Nanobody variants against a bacterial toxin

Target, a bacterial toxin: MQKKCYFEFNQDKNIALLKEREISFEQVIALIEQDYVLNIQDHPNQGKYPNQKIYVVEIDGYCYLVSCVINEDKVFLKTIIPSRKATKEYIKAKGKKL

Starting nanobody (the binder, numbered sequentially along the chain): QVQLVESGGGLVQPGGSLRLSCAASGFRLSSIIILLTGWFRQAPGQGLEAVAAIRRRSRGTYYADSVKGRFTISRDNSKNTLYLQMNSLRAEDTAVYYCAASRNYRPLISELYNYWGQGTLVTVSS

Predicted structure:
């Protein structure tokens, strides 16, 4: 039996994301749970933020960086940011390789 | 401390079978930050060759053409262990086999794997 992950997020932040970008934490949770993740990066400052990870996901041809704090099975989603750099790296420059 | 430890290597005759195990400690193979786990091998004097990979969820397995139909990758999350069942072994399967885990979605590219075991030797010889 595979252990489930528990996702949490700030509701006001989710409302703002929906209003400003038409993207929600619930949508991102679905992508993560279904393994539609391109990469998982450490936060650039591991000394200050050792438990923070960044999920790289694709939505409609564009990449988003999803910052979160992960402790075991608990994931707190902090924000969702569109990324031109990640889109160039994972969408526009990649070939399909297995 | 993240650690992967392979076991089950040894000497086997051509046509024989062997099952490799990879026990993980310090993290779960089912962890949401691990997208793939897999097996790579290195024959004497050769570079690393991808053998097989399996996604964190049971949505996909991937095999090198040279092992398709003969090897089966699997994972037991309750034992935190990855397996490689090797059947119909050939002399060219002789190598050190490494277990690895990746935070990247591409399954058979060794440079994208983040965590590695120390390896277990498999020798296929008459």
């Amino acid at each position: 039996m595979q252990k489930k992950c528990y996702f949490e997020f700030n509701q006001d932040k989710n409302i703002a994301l929906l209003k400003e970008r038409e993207i929600s934490f619930e949508q991102v949770i679905a992508l993560i749970e279904q393994d539609y993740v391109l990469n998982i990066q450490d936060h650039p400052n591991q000394g200050k933020y050792p438990n923070q990870k960044i999920y790289v996901v694709e939505i409609d041809g564009y990449c988003y960086l999803v910052s979160c704090v992960i402790n075991e099975d608990k994931v707190f989603l902090k924000t969702i940011i569109p990324s031109r750099k990640a889109t160039k790296e994972y969408i526009k420059a990649k070939g399909k390789k297995l | 401390q993240v650690q992967l430890v392979e076991s089950g290597g040894g000497l086997v005759q051509p046509g024989g079978s062997l099952r490799l195990s990879c026990a993980a400690s310090g993290f779960r193979l089912s962890s949401i930050i691990i997208l793939l786990t897999g097996w790579f091998r290195q024959a004497p004097g050769q570079g690393l060759e991808a053998v097989a990979a399996i996604r964190r969820r049971s949505r996909g397995t991937y095999y090198a053409d040279s092992v398709k139909g003969r090897f089966t990758i699997s994972r037991d999350n309750s034992k935190n262990t990855l397996y490689l069942q090797m059947n119909s072994l050939r002399a060219e399967d002789t190598a050190v086999y490494y277990c690895a885990a990746s935070r990247n979605y591409r399954p058979l590219i060794s440079e994208l794997y983040n965590y590695w075991g120390q390896g277990t030797l498999v020798t296929v010889s008459s």

All structures and binding effects reported here were predicted by computation, not measured.

(1) S30D changed a CDR1 serine that grazed target Q2. With S30D included, the binder was predicted to outbind the starting design, and this mutant became the parent. D30 only brushed target K3, while binder I32 lost its packing against target Y55, I70 and V75. Attraction to the lysine may have helped, but the contacts did not readily explain the gain.

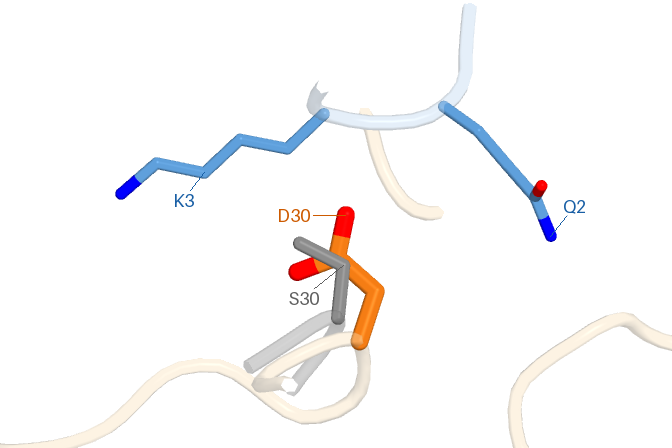
S30D near target Q2 and K3, with the old side chain gray, the new one orange and target residues blue. Dashes in these pictures mark polar contacts in a single prediction; the discussion ignores those that don't recur across predictions.

(2) R56W/R57K/R103D/I109T spanned CDR2 and CDR3. Binder R56 had formed a salt bridge with target D35, and R56 and R57 had hydrogen-bonded to the target backbone at I32 and E33, respectively. Binder R103 had paired backbones with target I40, packed against it and bridged to target D42, while I109 had no lasting contact. Introducing these mutations sharply lowered predicted binding. No reliable complex emerged, possibly in part because D103 would repel target D42.

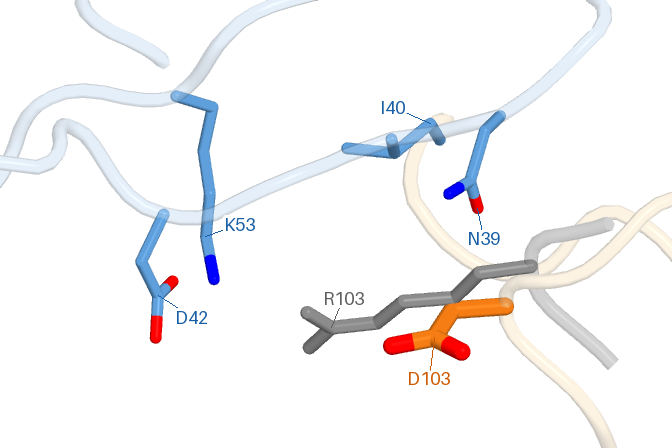
R103D with target N39, I40, D42 and K53.

(3) D30T/R103I replaced the aspartate brushing target K3 and the arginine bridging to target D42. Modelled target binding was greatly diminished. The binder could not be placed with confidence. Isoleucine cannot form a salt bridge, which made R103I a suspect, although the mutations were not separated.

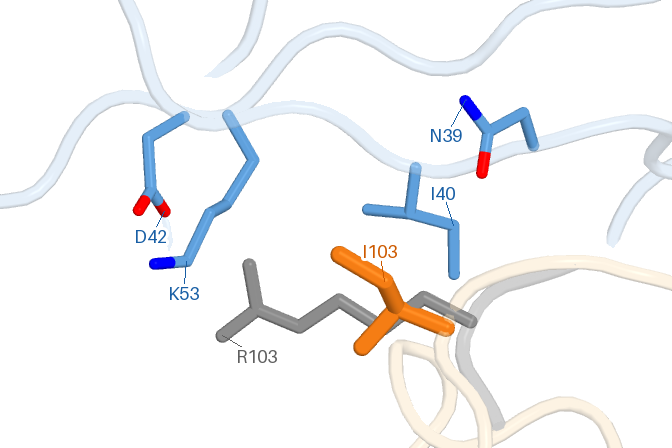
R103I overlaid on the parent's pose, with target N39, I40, D42 and K53.

(4) R103K exchanged the arginine lying against target I40 and D42 for another cation. The prediction classified the mutant as strongly affinity-reducing. It yielded no dependable binding mode, so positive charge alone appeared insufficient. Arginine's longer reach and flat guanidinium group may have been needed to engage both target residues at once.

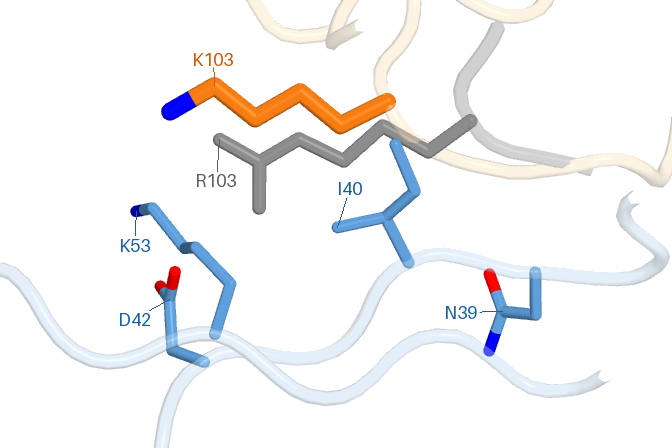
R103K with target N39, I40, D42 and K53.

(5) L108M altered a CDR3 leucine in marginal contact with target L98. Relative to the parent, it seemed to leave modelled complex formation essentially unaffected, and it was not carried forward. M108 made no persistent contact, suggesting a peripheral position tolerant of a similar hydrophobic residue.

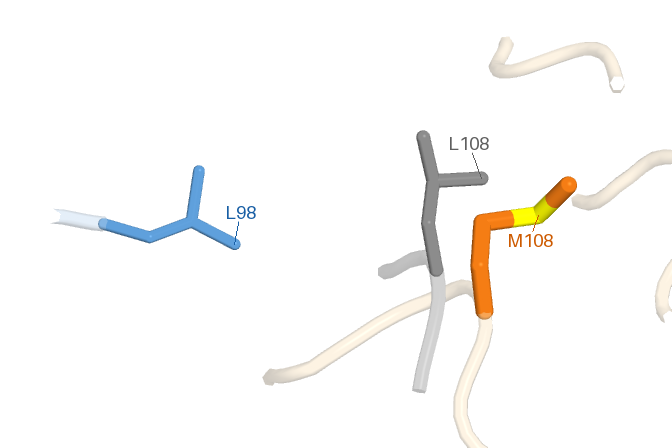
L108M with target L98.

(6) D30E/I32T/N104F/L108P included binder I32, which had nestled against target C5, F7 and I32 and hydrogen-bonded through its backbone to target Y55. The others had touched lightly: D30 at target K3, N104 at target L38, N39 and Y90, and L108 at target L98. In simulations of the complex, the mutant bound far less favorably than the parent. Its placement was uncertain. A smaller, polar threonine may have suited the hydrophobic patch poorly, though proline could also have distorted CDR3.

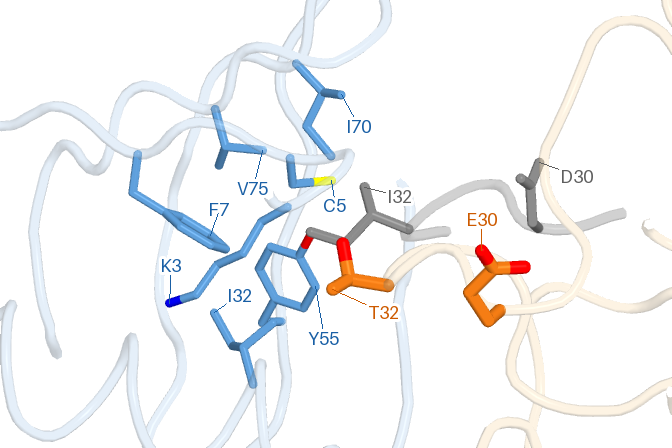
I32T and D30E with target K3, C5, F7, I32, Y55, I70 and V75.

(7) L35Y/R106K changed a CDR1 leucine resting on target V37 and I40 and a CDR3 arginine just reaching target K96. With this pair included, the binder was expected to fall far short of the parent. No trustworthy arrangement was found. Tyrosine may have been too bulky for the leucine's site, but an effect of R106K could not be excluded.

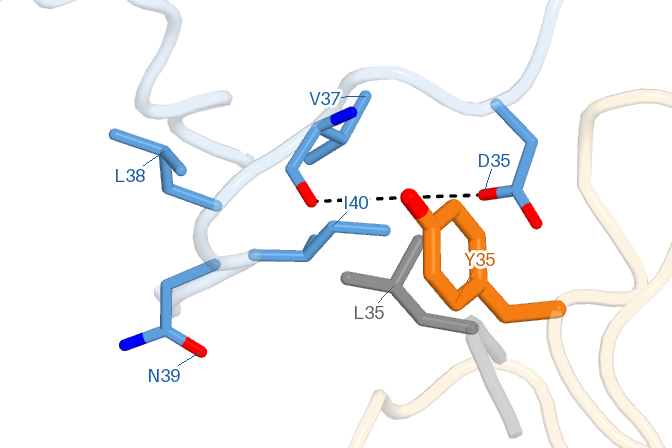
L35Y with target D35, V37, L38, N39 and I40.

(8) R56S/S58T replaced the CDR2 arginine bonded to target D35 and the target I32 backbone, plus a serine with no regular partner. Introducing the pair raised predicted binding, and this mutant became the parent. S56 scarcely reached target D35, but T58 packed against target Q34 and D35 and hydrogen-bonded to the latter through both backbone and side chain. Binder R55 also settled against that aspartate, and binder D30 bonded to the target K3 backbone. Binder R57 lost its hydrogen bond to target E33 and gained one from its backbone to target Q2. This network probably outweighed the lost salt bridge, though neither mutation could be credited alone.

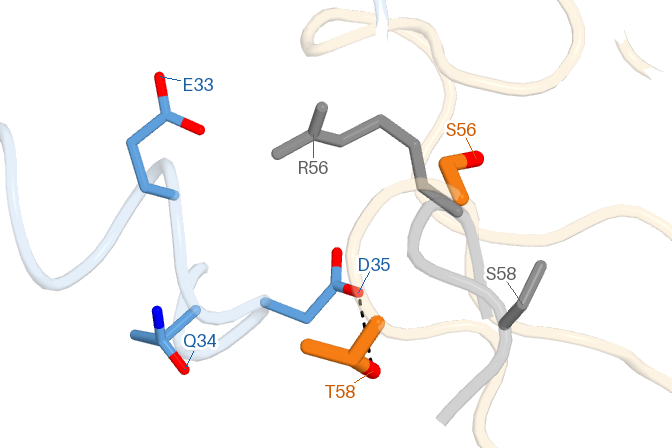
S58T and R56S with target E33, Q34 and D35, the previous binder overlaid on the new pose.

(9) R55N/R106W changed arginines that had leaned on target D35 and K96, respectively. Computed target binding was severely diminished. The model gave no clear binding geometry. Less positive charge beside target D35, or a bulky indole in CDR3, could have been responsible.

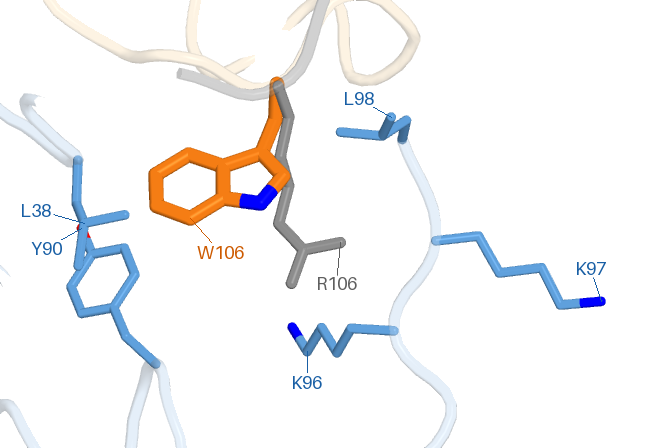
R106W overlaid on the parent's pose, with target L38, Y90, K96, K97 and L98.

(10) R103L put leucine in place of the arginine that lay along target I40 and paired with target D42, close to the like charge of target K53. The mutant's predicted class was strongly affinity-reducing. Its contacts could not be assigned. Any relief from repulsion by the lysine apparently failed to repay the loss of the salt bridge.

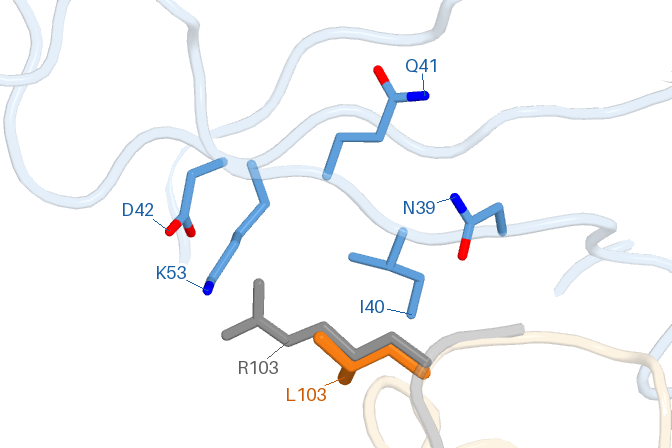
R103L with target N39, I40, Q41, D42 and K53.

(11) R103N/N104L altered the same arginine and its neighbor, which had skimmed target L38, N39 and Y90. Relative to the parent, the pair seemed to heavily disfavor complex formation in the model. No convincing pose resulted. A short, neutral asparagine probably could not replace the bridge to target D42, while the effect of N104L remained unknown.

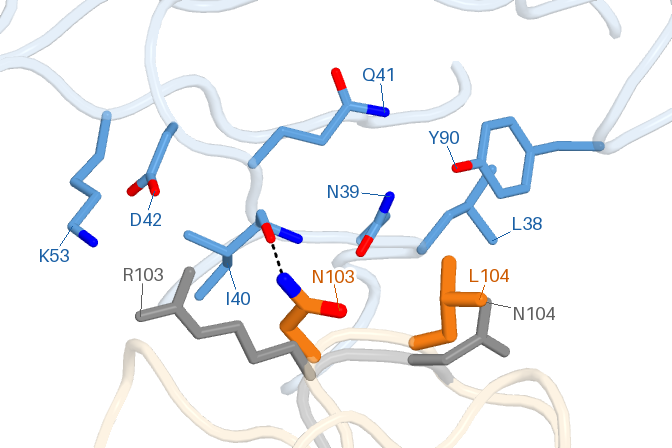
R103N and N104L with target L38 through D42, K53 and Y90.

(12) R106G removed the CDR3 side chain resting against target K96. In simulations, the mutant bound much less favorably than the parent. It had no well-defined position on the target. Because glycine frees the backbone, loosening of the loop carrying binder R103 and Y105 may have mattered more than the lost contact.

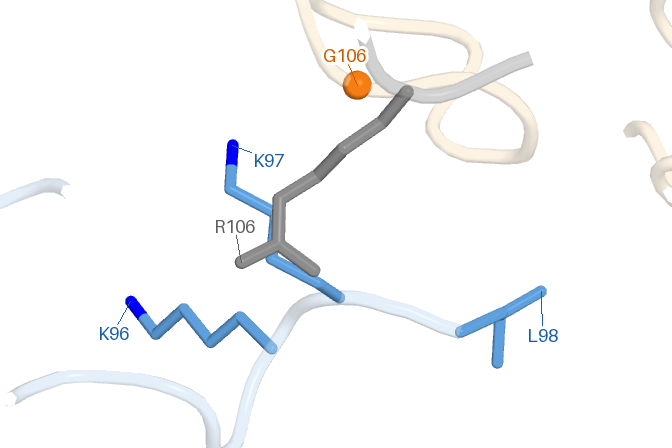
R106G with target K96, K97 and L98.

(13) I32Y/R106Y placed tyrosines where binder I32 had met target C5, F7 and I32, and where binder R106 had met target K96. With both included, the binder was predicted to underperform the parent by a wide margin. The complex was too uncertain to interpret. Crowding of the hydrophobic patch by Y32 was one possible cause.

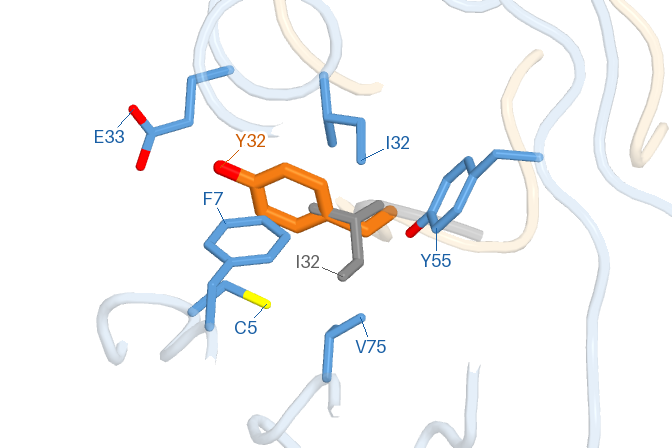
I32Y with target C5, F7, I32, E33, Y55 and V75.

(14) T58L/Y105T changed the threonine hydrogen-bonded to target D35 and a CDR3 tyrosine that had paired backbones with target L38 and packed against target L38 and Y90. Introducing the pair greatly lowered expected binding. No credible complex was obtained. Loss of the hydroxyl at binder position 58, the ring at 105, or both was the likely reason.

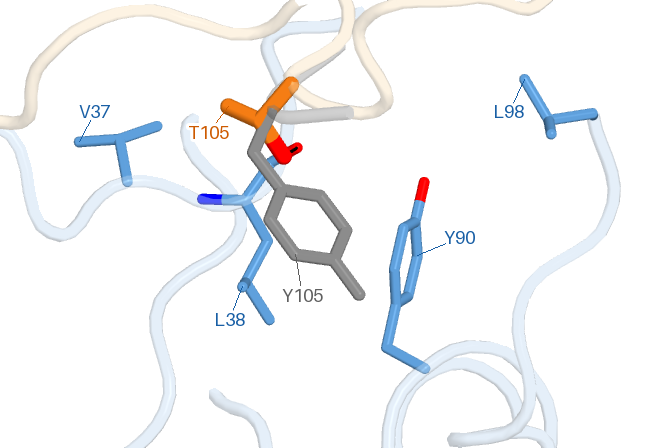
Y105T with target V37, L38, Y90 and L98.

(15) D30T/L35I/R59G/R106Q involved every CDR. Binder D30 had bonded to the target K3 backbone, L35 had rested on target V37 and I40, R59 had grazed target D35, and R106 had lain against target K96. Predicted target binding was enhanced, and this mutant became the parent. T30 packed against target Q2, I35 kept only target I40, G59 remained marginal, and Q106 had no stable partner. These contacts did not explain the gain, but they suggested that touching target K96 was dispensable.

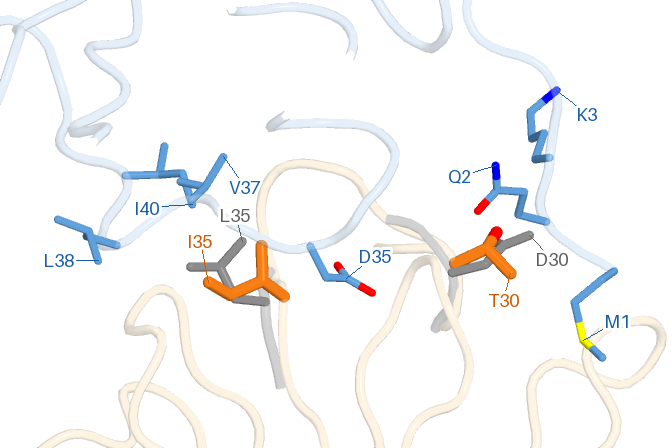
L35I and D30T with target M1, Q2, K3, D35, V37, L38 and I40.

(16) I35L restored leucine where isoleucine had contacted target I40. The prediction classified it as about affinity-neutral, and the parent kept I35. L35 regained target V37 without evident benefit. Either isomer seemed to fit, so the preceding gain probably came from among the other mutations.

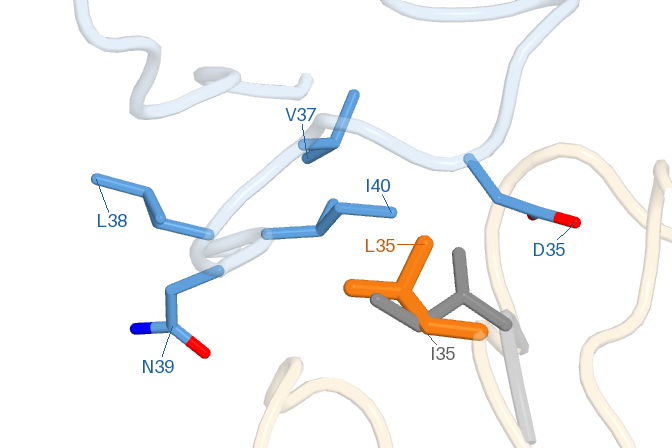
I35L with target D35, V37, L38, N39 and I40.

(17) R57L replaced a CDR2 arginine that had packed against target Q2, E33 and D35, bonding through its side chain to the target K3 backbone and through its own backbone to target D35. Relative to the parent, it seemed to strongly disfavor modelled complex formation. L57 retained the contacts with target E33 and D35 but lost those with Q2 and K3. Leucine presumably lacked the length and hydrogen-bond donors to hold the target's N-terminus.

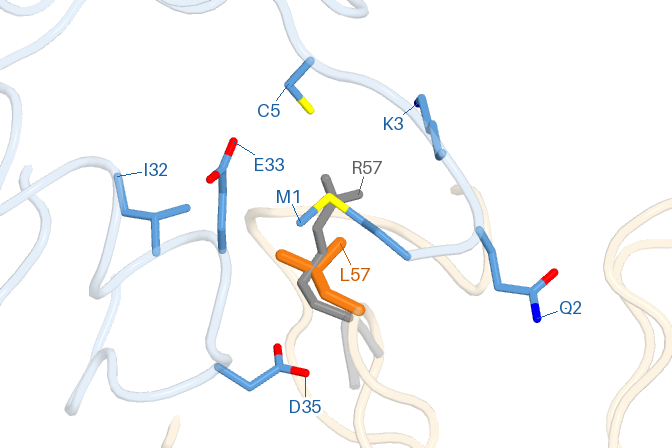
R57L with target M1, Q2, K3, C5, I32, E33 and D35.

(18) T30L/I32F/R103K/Y105P changed residues that had contacted, respectively, target Q2; C5, I32 and Y55; I40 and D42; and L38, Y90 and L98. In simulations, the mutant bound far less favorably than the parent. Its orientation was unresolved. R103K had been damaging alone, and proline, lacking an amide hydrogen, may also have disrupted backbone pairing with target L38.

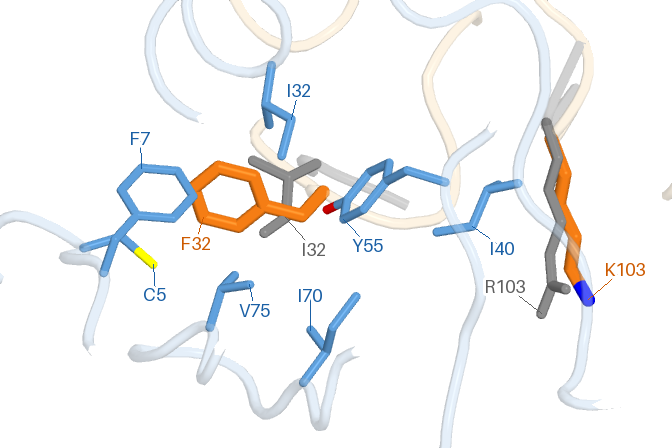
I32F and R103K with target C5, F7, I32, I40, Y55, I70 and V75.

The best design overall was mutant 15, which differed from the start by S30T/L35I/R56S/S58T/R59G/R106Q. Its predicted binding was far better than that of the start, and its interface was modelled with moderate confidence.

Final sequence: QVQLVESGGGLVQPGGSLRLSCAASGFRLTSIIIILTGWFRQAPGQGLEAVAAIRSRTGGTYYADSVKGRFTISRDNSKNTLYLQMNSLRAEDTAVYYCAASRNYQPLISELYNYWGQGTLVTVSS

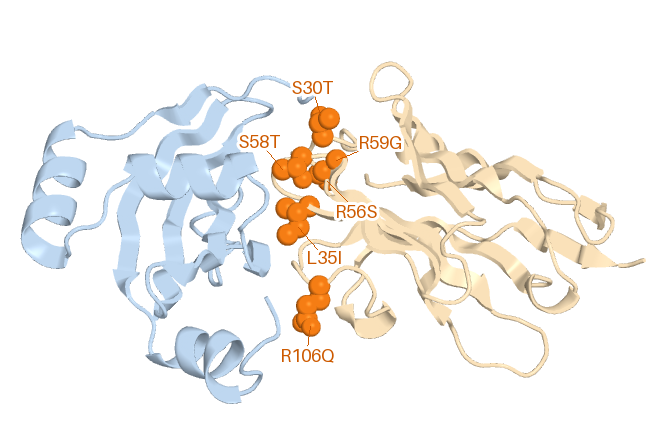
The final complex, with the target pale blue, the binder pale orange and side chains differing from the start as orange spheres.

Against this target, the predictions favored a CDR3 that paired backbones with target L38 and I40, with arginine at binder position 103 to reach target D42 and probably an aromatic residue at 105. In CDR2 they favored arginine at 57 to reach the target's N-terminus, and S56 together with T58 around target D35. In CDR1, leucine or isoleucine at 35 suited target I40, and isoleucine at 32 appeared to suit the hydrophobic patch around target C5.

The clearest changes to avoid in the binder were replacing R103, even with lysine, and placing leucine at 57 or glycine at 106. The predictions also disfavored aromatics at 32 or 35, threonine at 32 and replacement of Y105, although these were seen only alongside other mutations.